Target, a peptidase inhibitor family I36 protein from Catellatospora (possibly one domain of it): MRLLHKGLLATGAMVAALLASPVAAQATGTPVCPSSDGTGCLYAWTWYNNEGYQCSWFNSDGNWGDDCPEGLSGGFRNQASSLENQSSHGNYARLYFHPSYTGAWACVGPGEYWNDLSVKRFNRGSGRDGYNYVIDNEIAGFKWSTSCG

Starting design, a 75-residue minibinder: LLEEIDAERKALEAEYVRLRREEGLPSGSPGSPDYEAFYRANGRPAGLSPEIREVIRRYEAAKARQRRLKRELRQ

Backbone model:
Amino acid sequence: MRLLHKGLLATGAMVAALLASPVAAQATGTPVCPSSDGTGCLYAWTWYNNEGYQCSWFNSDGNWGDDCPEGLSGGFRNQASSLENQSSHGNYARLYFHPSYTGAWACVGPGEYWNDLSVKRFNRGSGRDGYNYVIDNEIAGFKWSTSCG
Amino acid sequence: LLEEIDAERKALEAEYVRLRREEGLPSGSPGSPDYEAFYRANGRPAGLSPEIREVIRRYEAAKARQRRLKRELRQ
């Protein structure tokens, strides 16, 4: 096999196909907001004030436990400490205490930035598990909705 | 006790922001386009000073301790 024009490309092949297969370092599985200007997604961070690791979602996702960036054991479930709803379509993001859109919830309005989840609570879904719990490190998933209630 | 860990995290975060600014590092977070572009161009993670790495370590430990405590208090 010749690799002459593969100073940058391969197989064909290779190696880094080598080029394809092994760019393990940061390429694994991270959801990325697909829009070119970054709108239409929920953004969340593992630290307050949009610091730490970032994750974003274009679609509703009821299970954050297998999402987002390499280095977070167990994914983004129970990791968020700040978030921003960058929906340009007027949608609320309903943040759920349990996976599969269960448990108590809270709503982030369109365009809202919540820099500190330690002062926010799951204030919806009275009678459900997690009602009135502080949200910081407790979000298991989220759902887009046209209303909060 | 949970409030004490919150205060510790906020203090460490302020130190992190100060150190990144002093070292001229880009804003943004791991996973964001600007962050990934910077480190793709400049090498990762060799660009982080020992001081920043220690703050990150302490922050992540505090956050993990807080998550464990929350689980125990609710079981």

The site consists mostly of target loops, which present aromatic Trp47, Tyr48 and Tyr53, polar Gln79 and Asn137, and acidic Glu51, Asp136 and Glu138. All structures and outcomes come from computer models of the interface, not from measurement. Each mutant derives from the working design, the best so far, and residues belong to the binder unless assigned to the target.

Aspartate in place of Ser29 and Glu36, phenylalanine in place of Tyr59 and arginine in place of Lys63 give a far poorer predicted binder. On helix 3, Lys63 originally hydrogen-bonds to target Thr46, Gln79, Ser81 and Asn137. Arginine may fit that polar niche badly, but the mutant has no reliable placement and no substitution is isolated.

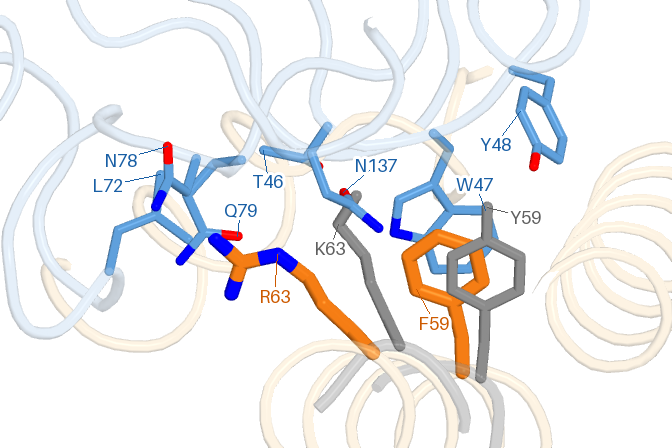
Arg63 and Phe59 are overlaid on the earlier pose near target Trp47, Gln79 and Asn137, with old side chains gray, new ones orange and target residues blue. Here and below, any dashes link polar atoms that lie close in one sampled model; the text goes by what most predictions agree on, which may be fewer bonds.

With leucine in place of Arg9 and arginine in place of Lys70, computed binding goes down. Arg9 on helix 1 normally hydrogen-bonds to target Tyr48 and Ser81 and pairs with target Asp136, whose backbone Lys70 engages. Leucine cannot supply such bonds, though the new pose is uncertain.

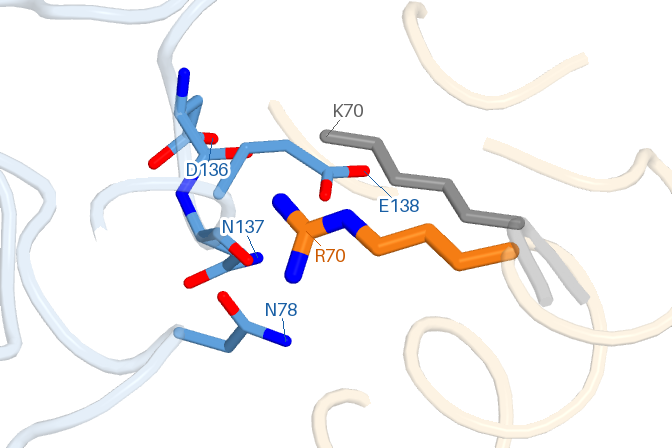
Arg70 is overlaid on the earlier pose near target Asp136 and Glu138.

Glycine in place of Ser29 and valine in place of Lys63 weaken the modelled interaction. Loop position 29 loses hydrogen bonds to the backbone of target Asn50 and Gly52, and short, nonpolar valine only grazes target Asn137. The binder shifts, and Gln66 and Arg67 also release that asparagine.

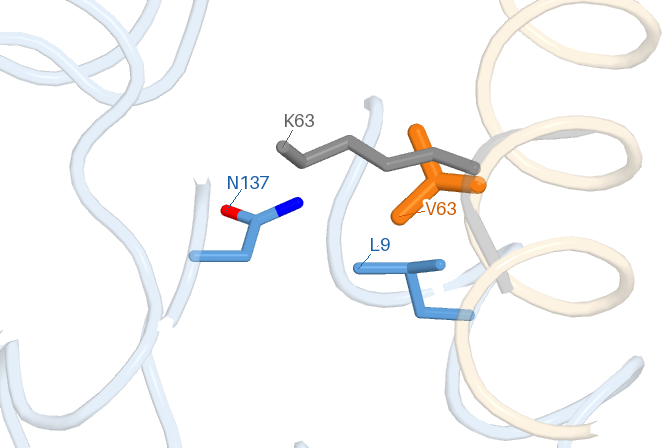
Val63 appears near target Asn137, with the old binder overlaid on the new pose.

A mutant with isoleucine in place of Lys10, leucine in place of Glu13, histidine in place of Lys63 and serine in place of Lys70 is a much poorer predicted binder. It cannot be placed confidently. Losing the lysines' polar contacts, including the Lys10 salt bridge to target Asp116, is a plausible cause.

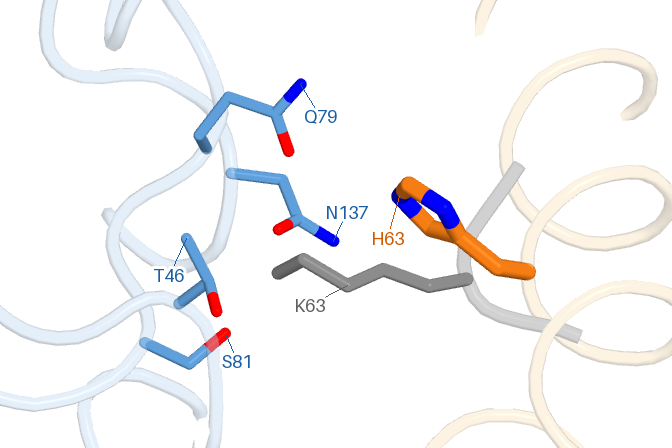
His63 is overlaid on the earlier pose near target Thr46, Gln79, Ser81 and Asn137.

With glycine in place of Glu13, computed binding goes up, and this becomes the working design. Helix 1 gives up glutamate's packing against target Trp47 and Tyr48 and its hydrogen bond to the latter's backbone, which Tyr59 takes over. Removing the side chain may let the binder settle into a more favorable position.

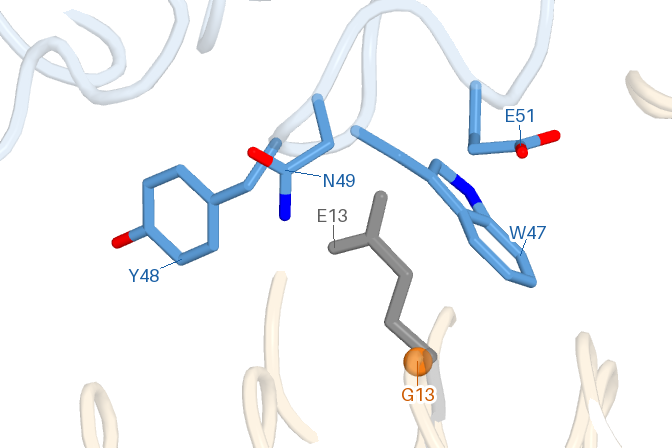
The Gly13 substitution is shown near target Trp47 and Tyr48.

Arginine in place of Ser29 makes a poorer predicted binder. Serine's contacts with target Gly52 give way to packing on target Asn50 and a salt bridge to target Glu84. The accompanying shift breaks the salt bridge from Arg20 to target Glu51, perhaps outweighing those gains.

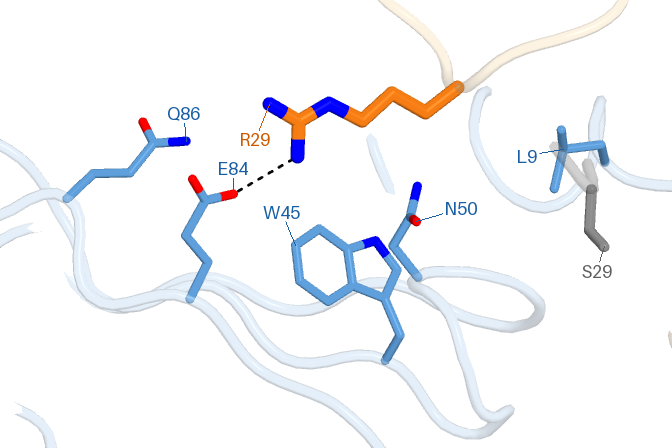
Arg29 appears near target Asn50 and Glu84, with the old binder overlaid on the new pose.

Phenylalanine in place of both Tyr16 and Asp34 strengthens the modelled interaction, and both are carried forward. On helix 1, Phe16 keeps the packing on target Trp47 and adds target Glu51, while a shift separates Ser29 from target Gly52. Position 34 on helix 2 makes no lasting contact either way, but its contribution cannot be separated.

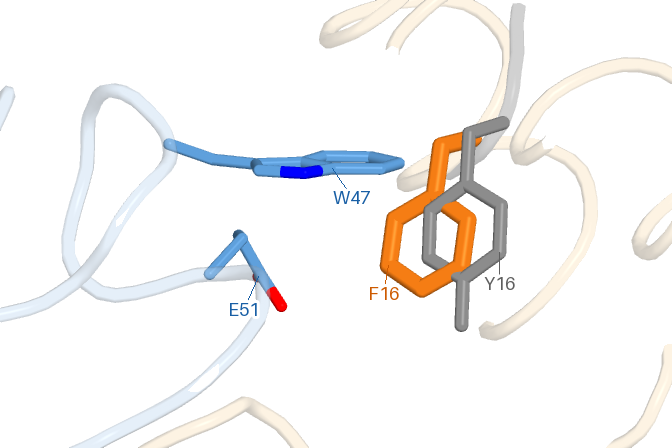
The Phe16 substitution is shown beside target Trp47 and Glu51.

With methionine in place of Tyr59 and glutamate in place of Lys63, computed binding drops sharply. Both new residues touch target Trp47, but the lysine's network and the tyrosine's bond to target Tyr48 disappear. Glu60 and Arg67 also lose hydrogen bonds. A carboxylate probably suits the nearby backbone carbonyls poorly, since it cannot donate to them.

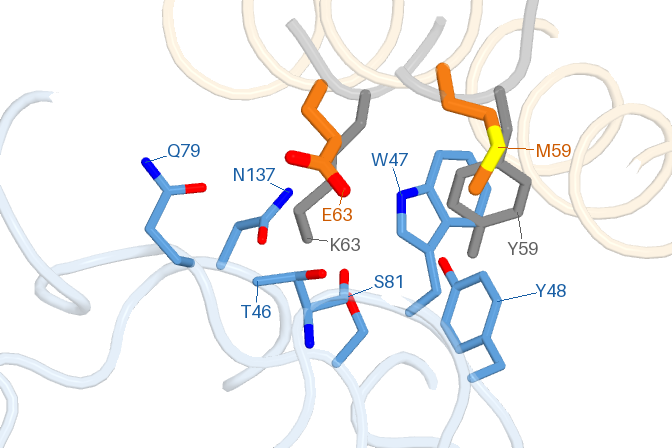
The Glu63 and Met59 substitutions are shown with target Trp47, Tyr48 and Gln79.

Aspartate in place of Glu36 and Glu60 leaves computed binding about level, and neither is kept. Asp60 still hydrogen-bonds to target Trp47, suggesting that a shorter acid suffices, while position 36 on helix 2 has little contact to lose.

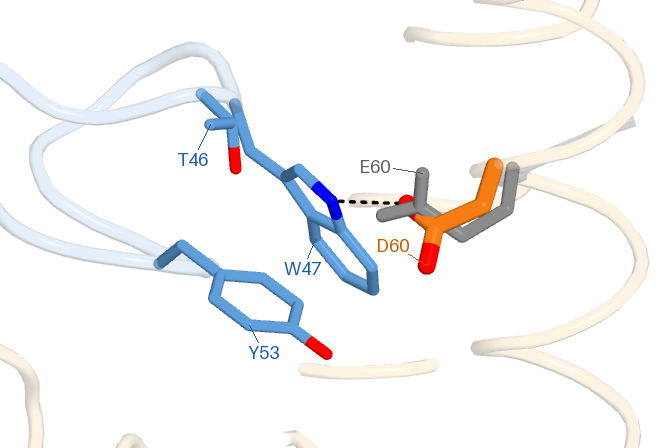
The Asp60 substitution is shown near target Trp47 and Tyr53.

Aspartate in place of Glu36 with leucine in place of Phe38 yields a comparable predicted binder, so the working design stands. Leu38 adds packing on target Tyr53, and the Gly31 backbone bonds to target Gln54. The contacts do not explain the lack of benefit.

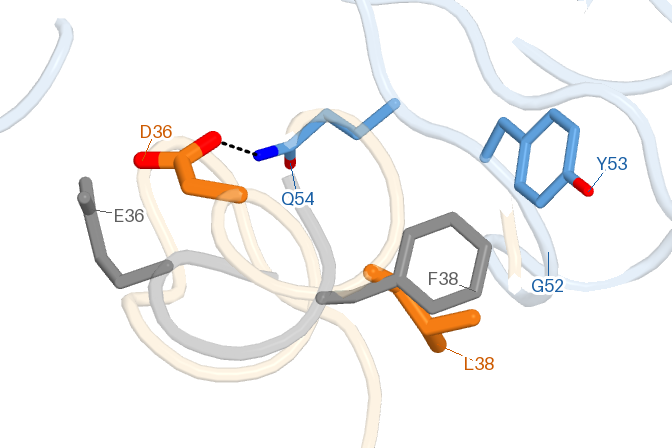
Asp36 and Leu38 appear near target Tyr53 and Gln54, with the old binder overlaid on the new pose.

With asparagine in place of Ser29, the modelled interaction is essentially unchanged, and serine stays. Serine now only brushes the target, and asparagine finds no steady partner. A new bond from the Gly28 backbone to target Glu51 brings no evident advantage.

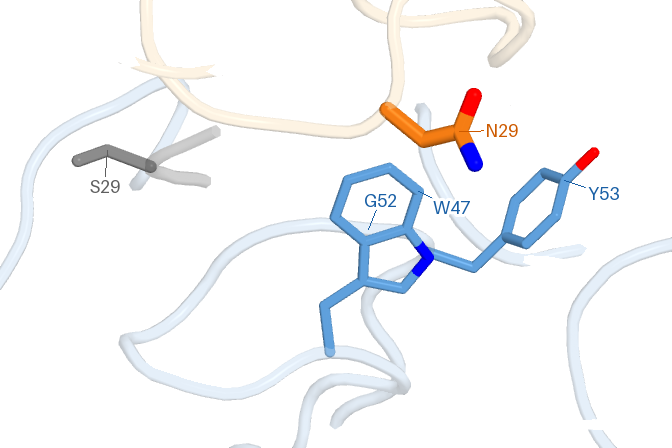
Asn29 appears with target Trp47, Gly52 and Tyr53, with the old binder overlaid on the new pose.

Glutamate in place of Arg9, alanine in place of Val17, methionine in place of Pro30 and glutamine in place of Glu60 greatly weaken the modelled interaction. Met30 and Gln60 pack on target Gln54 and Tyr53, respectively. However, position 60 loses its bond to target Trp47, and Glu9 likely repels target Asp136, formerly a salt-bridge partner.

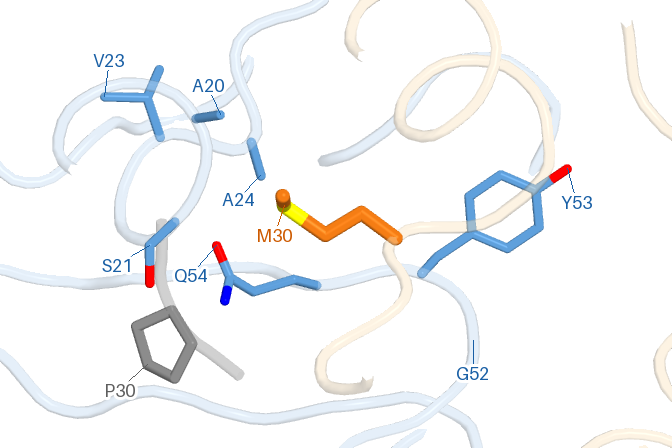
Met30 appears near target Gln54, with the old binder overlaid on the new pose.

Arginine in place of Tyr35, Glu36 and Tyr39, with phenylalanine in place of Tyr59, produces a far poorer predicted binder. Helix 2 gains hydrogen bonds, including Arg35 to target Gln54 and Arg39 to target Glu70. Yet Phe59 lacks the hydroxyl that bonds to target Tyr48, and Arg67 leaves target Asn137. These losses, or the clustered positive charge, may dominate.

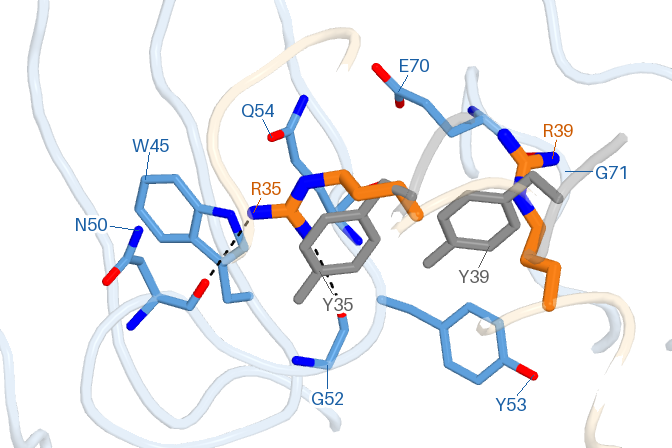
Arg35 and Arg39 appear near target Gln54 and Glu70, with the old binder overlaid on the new pose.

With only leucine in place of Arg9, computed binding falls steeply. The salt bridge to target Asp136 and hydrogen bonds to target Tyr48 and Ser81 vanish, and Tyr59 loses its hydrogen bond as the binder moves. Arginine's reach and charge thus appear important, consistent with both earlier mutants at this position.

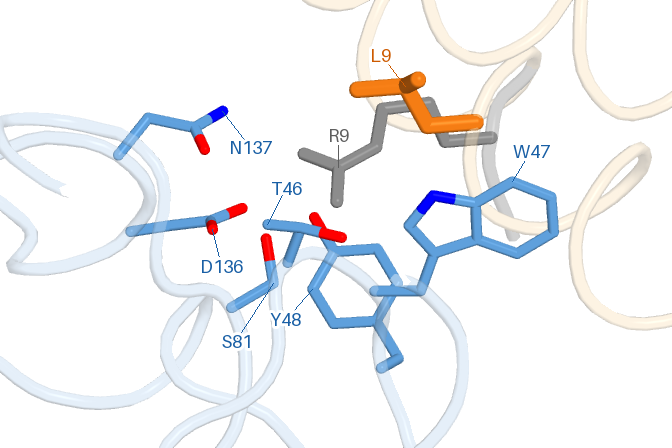
The Leu9 substitution is shown with target Tyr48, Ser81 and Asp136.

Lysine in place of Glu60 makes the modelled interaction much weaker. The hydrogen bond to target Trp47 is lost, the pose changes, and lysine merely skims target Tyr53. Given that aspartate is tolerated, this position seems to need an acceptor for the indole NH.

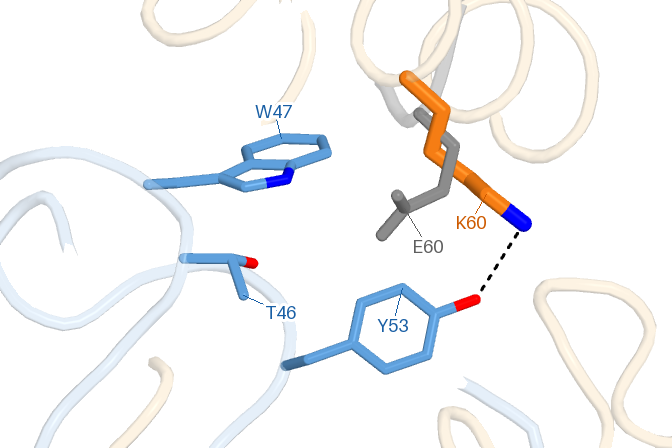
The Lys60 substitution is shown near target Trp47 and Tyr53.

Asparagine in place of Tyr59, lysine in place of Glu60 and glutamate in place of Arg67 and Arg74 send computed binding far down. No dependable pose emerges. Besides repeating Lys60, this helix 3 mutant removes a ring that lies against target Trp47 and the positive charge pairing position 74 with target Glu138.

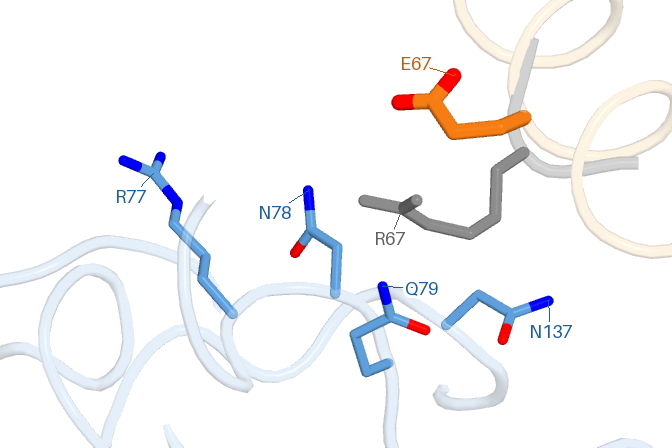
Glu67 is overlaid on the earlier pose near target Asn78, Gln79 and Asn137.

Threonine in place of Asp6, tyrosine in place of Pro30, arginine in place of Gly47 and leucine in place of Arg74 give a better predicted binder, which becomes the working design. In the loop, Tyr30 trades proline's contact with target Trp45 for packing across target Trp47, Gly52 and Tyr53. Thr6 loses a hydrogen bond to target Tyr48 but may relieve repulsion from target Asp136. Leu74 still rests on target Tyr133, Lys70 takes over the salt bridge to target Glu138, and Arg40 pairs with target Glu70. Arg47 has no steady contact, and the gain cannot be assigned to one substitution.

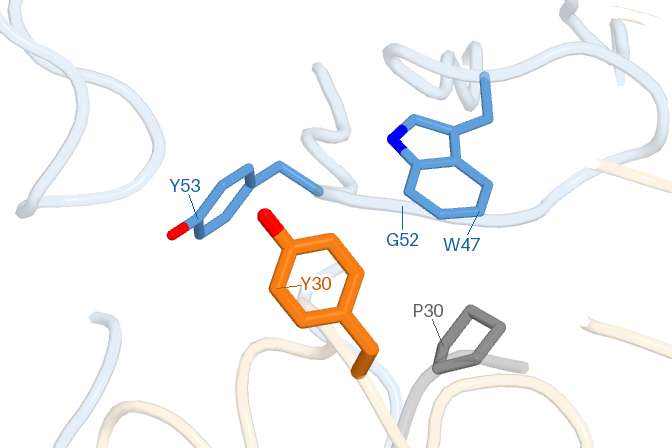
Tyr30 appears near target Trp47, Gly52 and Tyr53, with the old binder overlaid on the new pose.

With methionine in place of Phe16, Tyr35 and Arg67 and glutamate in place of Lys70, the modelled interaction gets far weaker. The pose is unreliable, but Glu70 would face acidic target Asp136 and Glu138, and methionine cannot reproduce the Arg67 bond to the backbone of target Asn78.

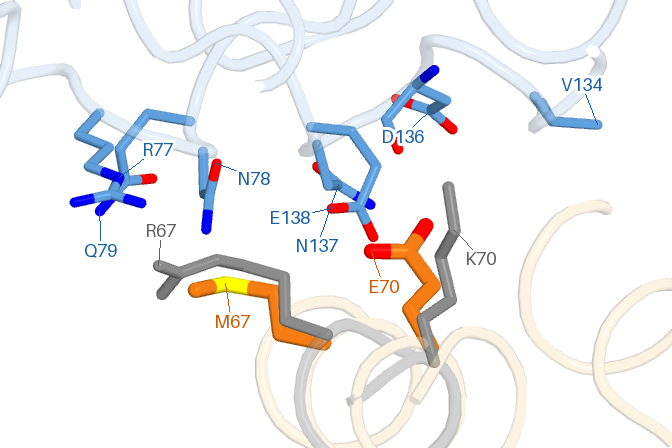
Glu70 and Met67 are overlaid on the earlier pose near target Asn78, Asp136 and Glu138.

The best design overall, a far better predicted binder than the start, has a confidently modelled interface and carries Thr6, Gly13, Phe16, Tyr30, Phe34, Arg47 and Leu74: LLEEITAERKALGAEFVRLRREEGLPSGSYGSPFYEAFYRANGRPARLSPEIREVIRRYEAAKARQRRLKRELLQ

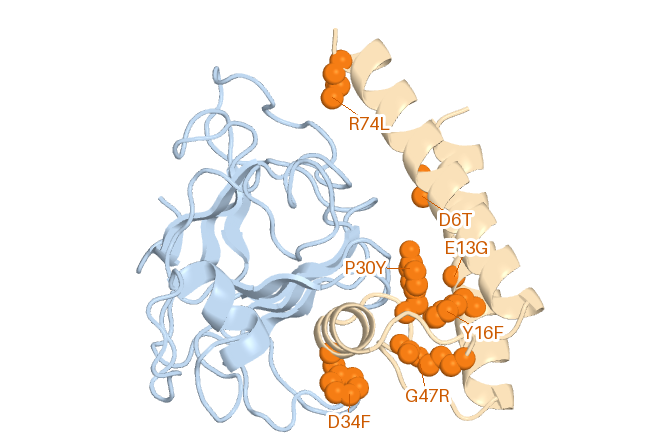
The final complex shows the target in pale blue and the binder in pale orange, with side chains that differ from the start as orange spheres.

The predictions most clearly favor arginine at position 9, reaching target Tyr48, Ser81 and Asp136, an acid at 60 for target Trp47, and glycine over glutamate at 13. Combined substitutions suggest keeping Lys63 in its polar niche, surrounding target Trp47 with Phe16, Tyr30 and Tyr59, and retaining Arg67 for target Asn78. Positive charges at 10, 20, 40 and 70 complement the target's acids in the model. The predictions argue against leucine at 9, lysine at 60 and arginine at 29 and, less directly, against acids at 9, 63 or 70 and removal of the Tyr59 hydroxyl.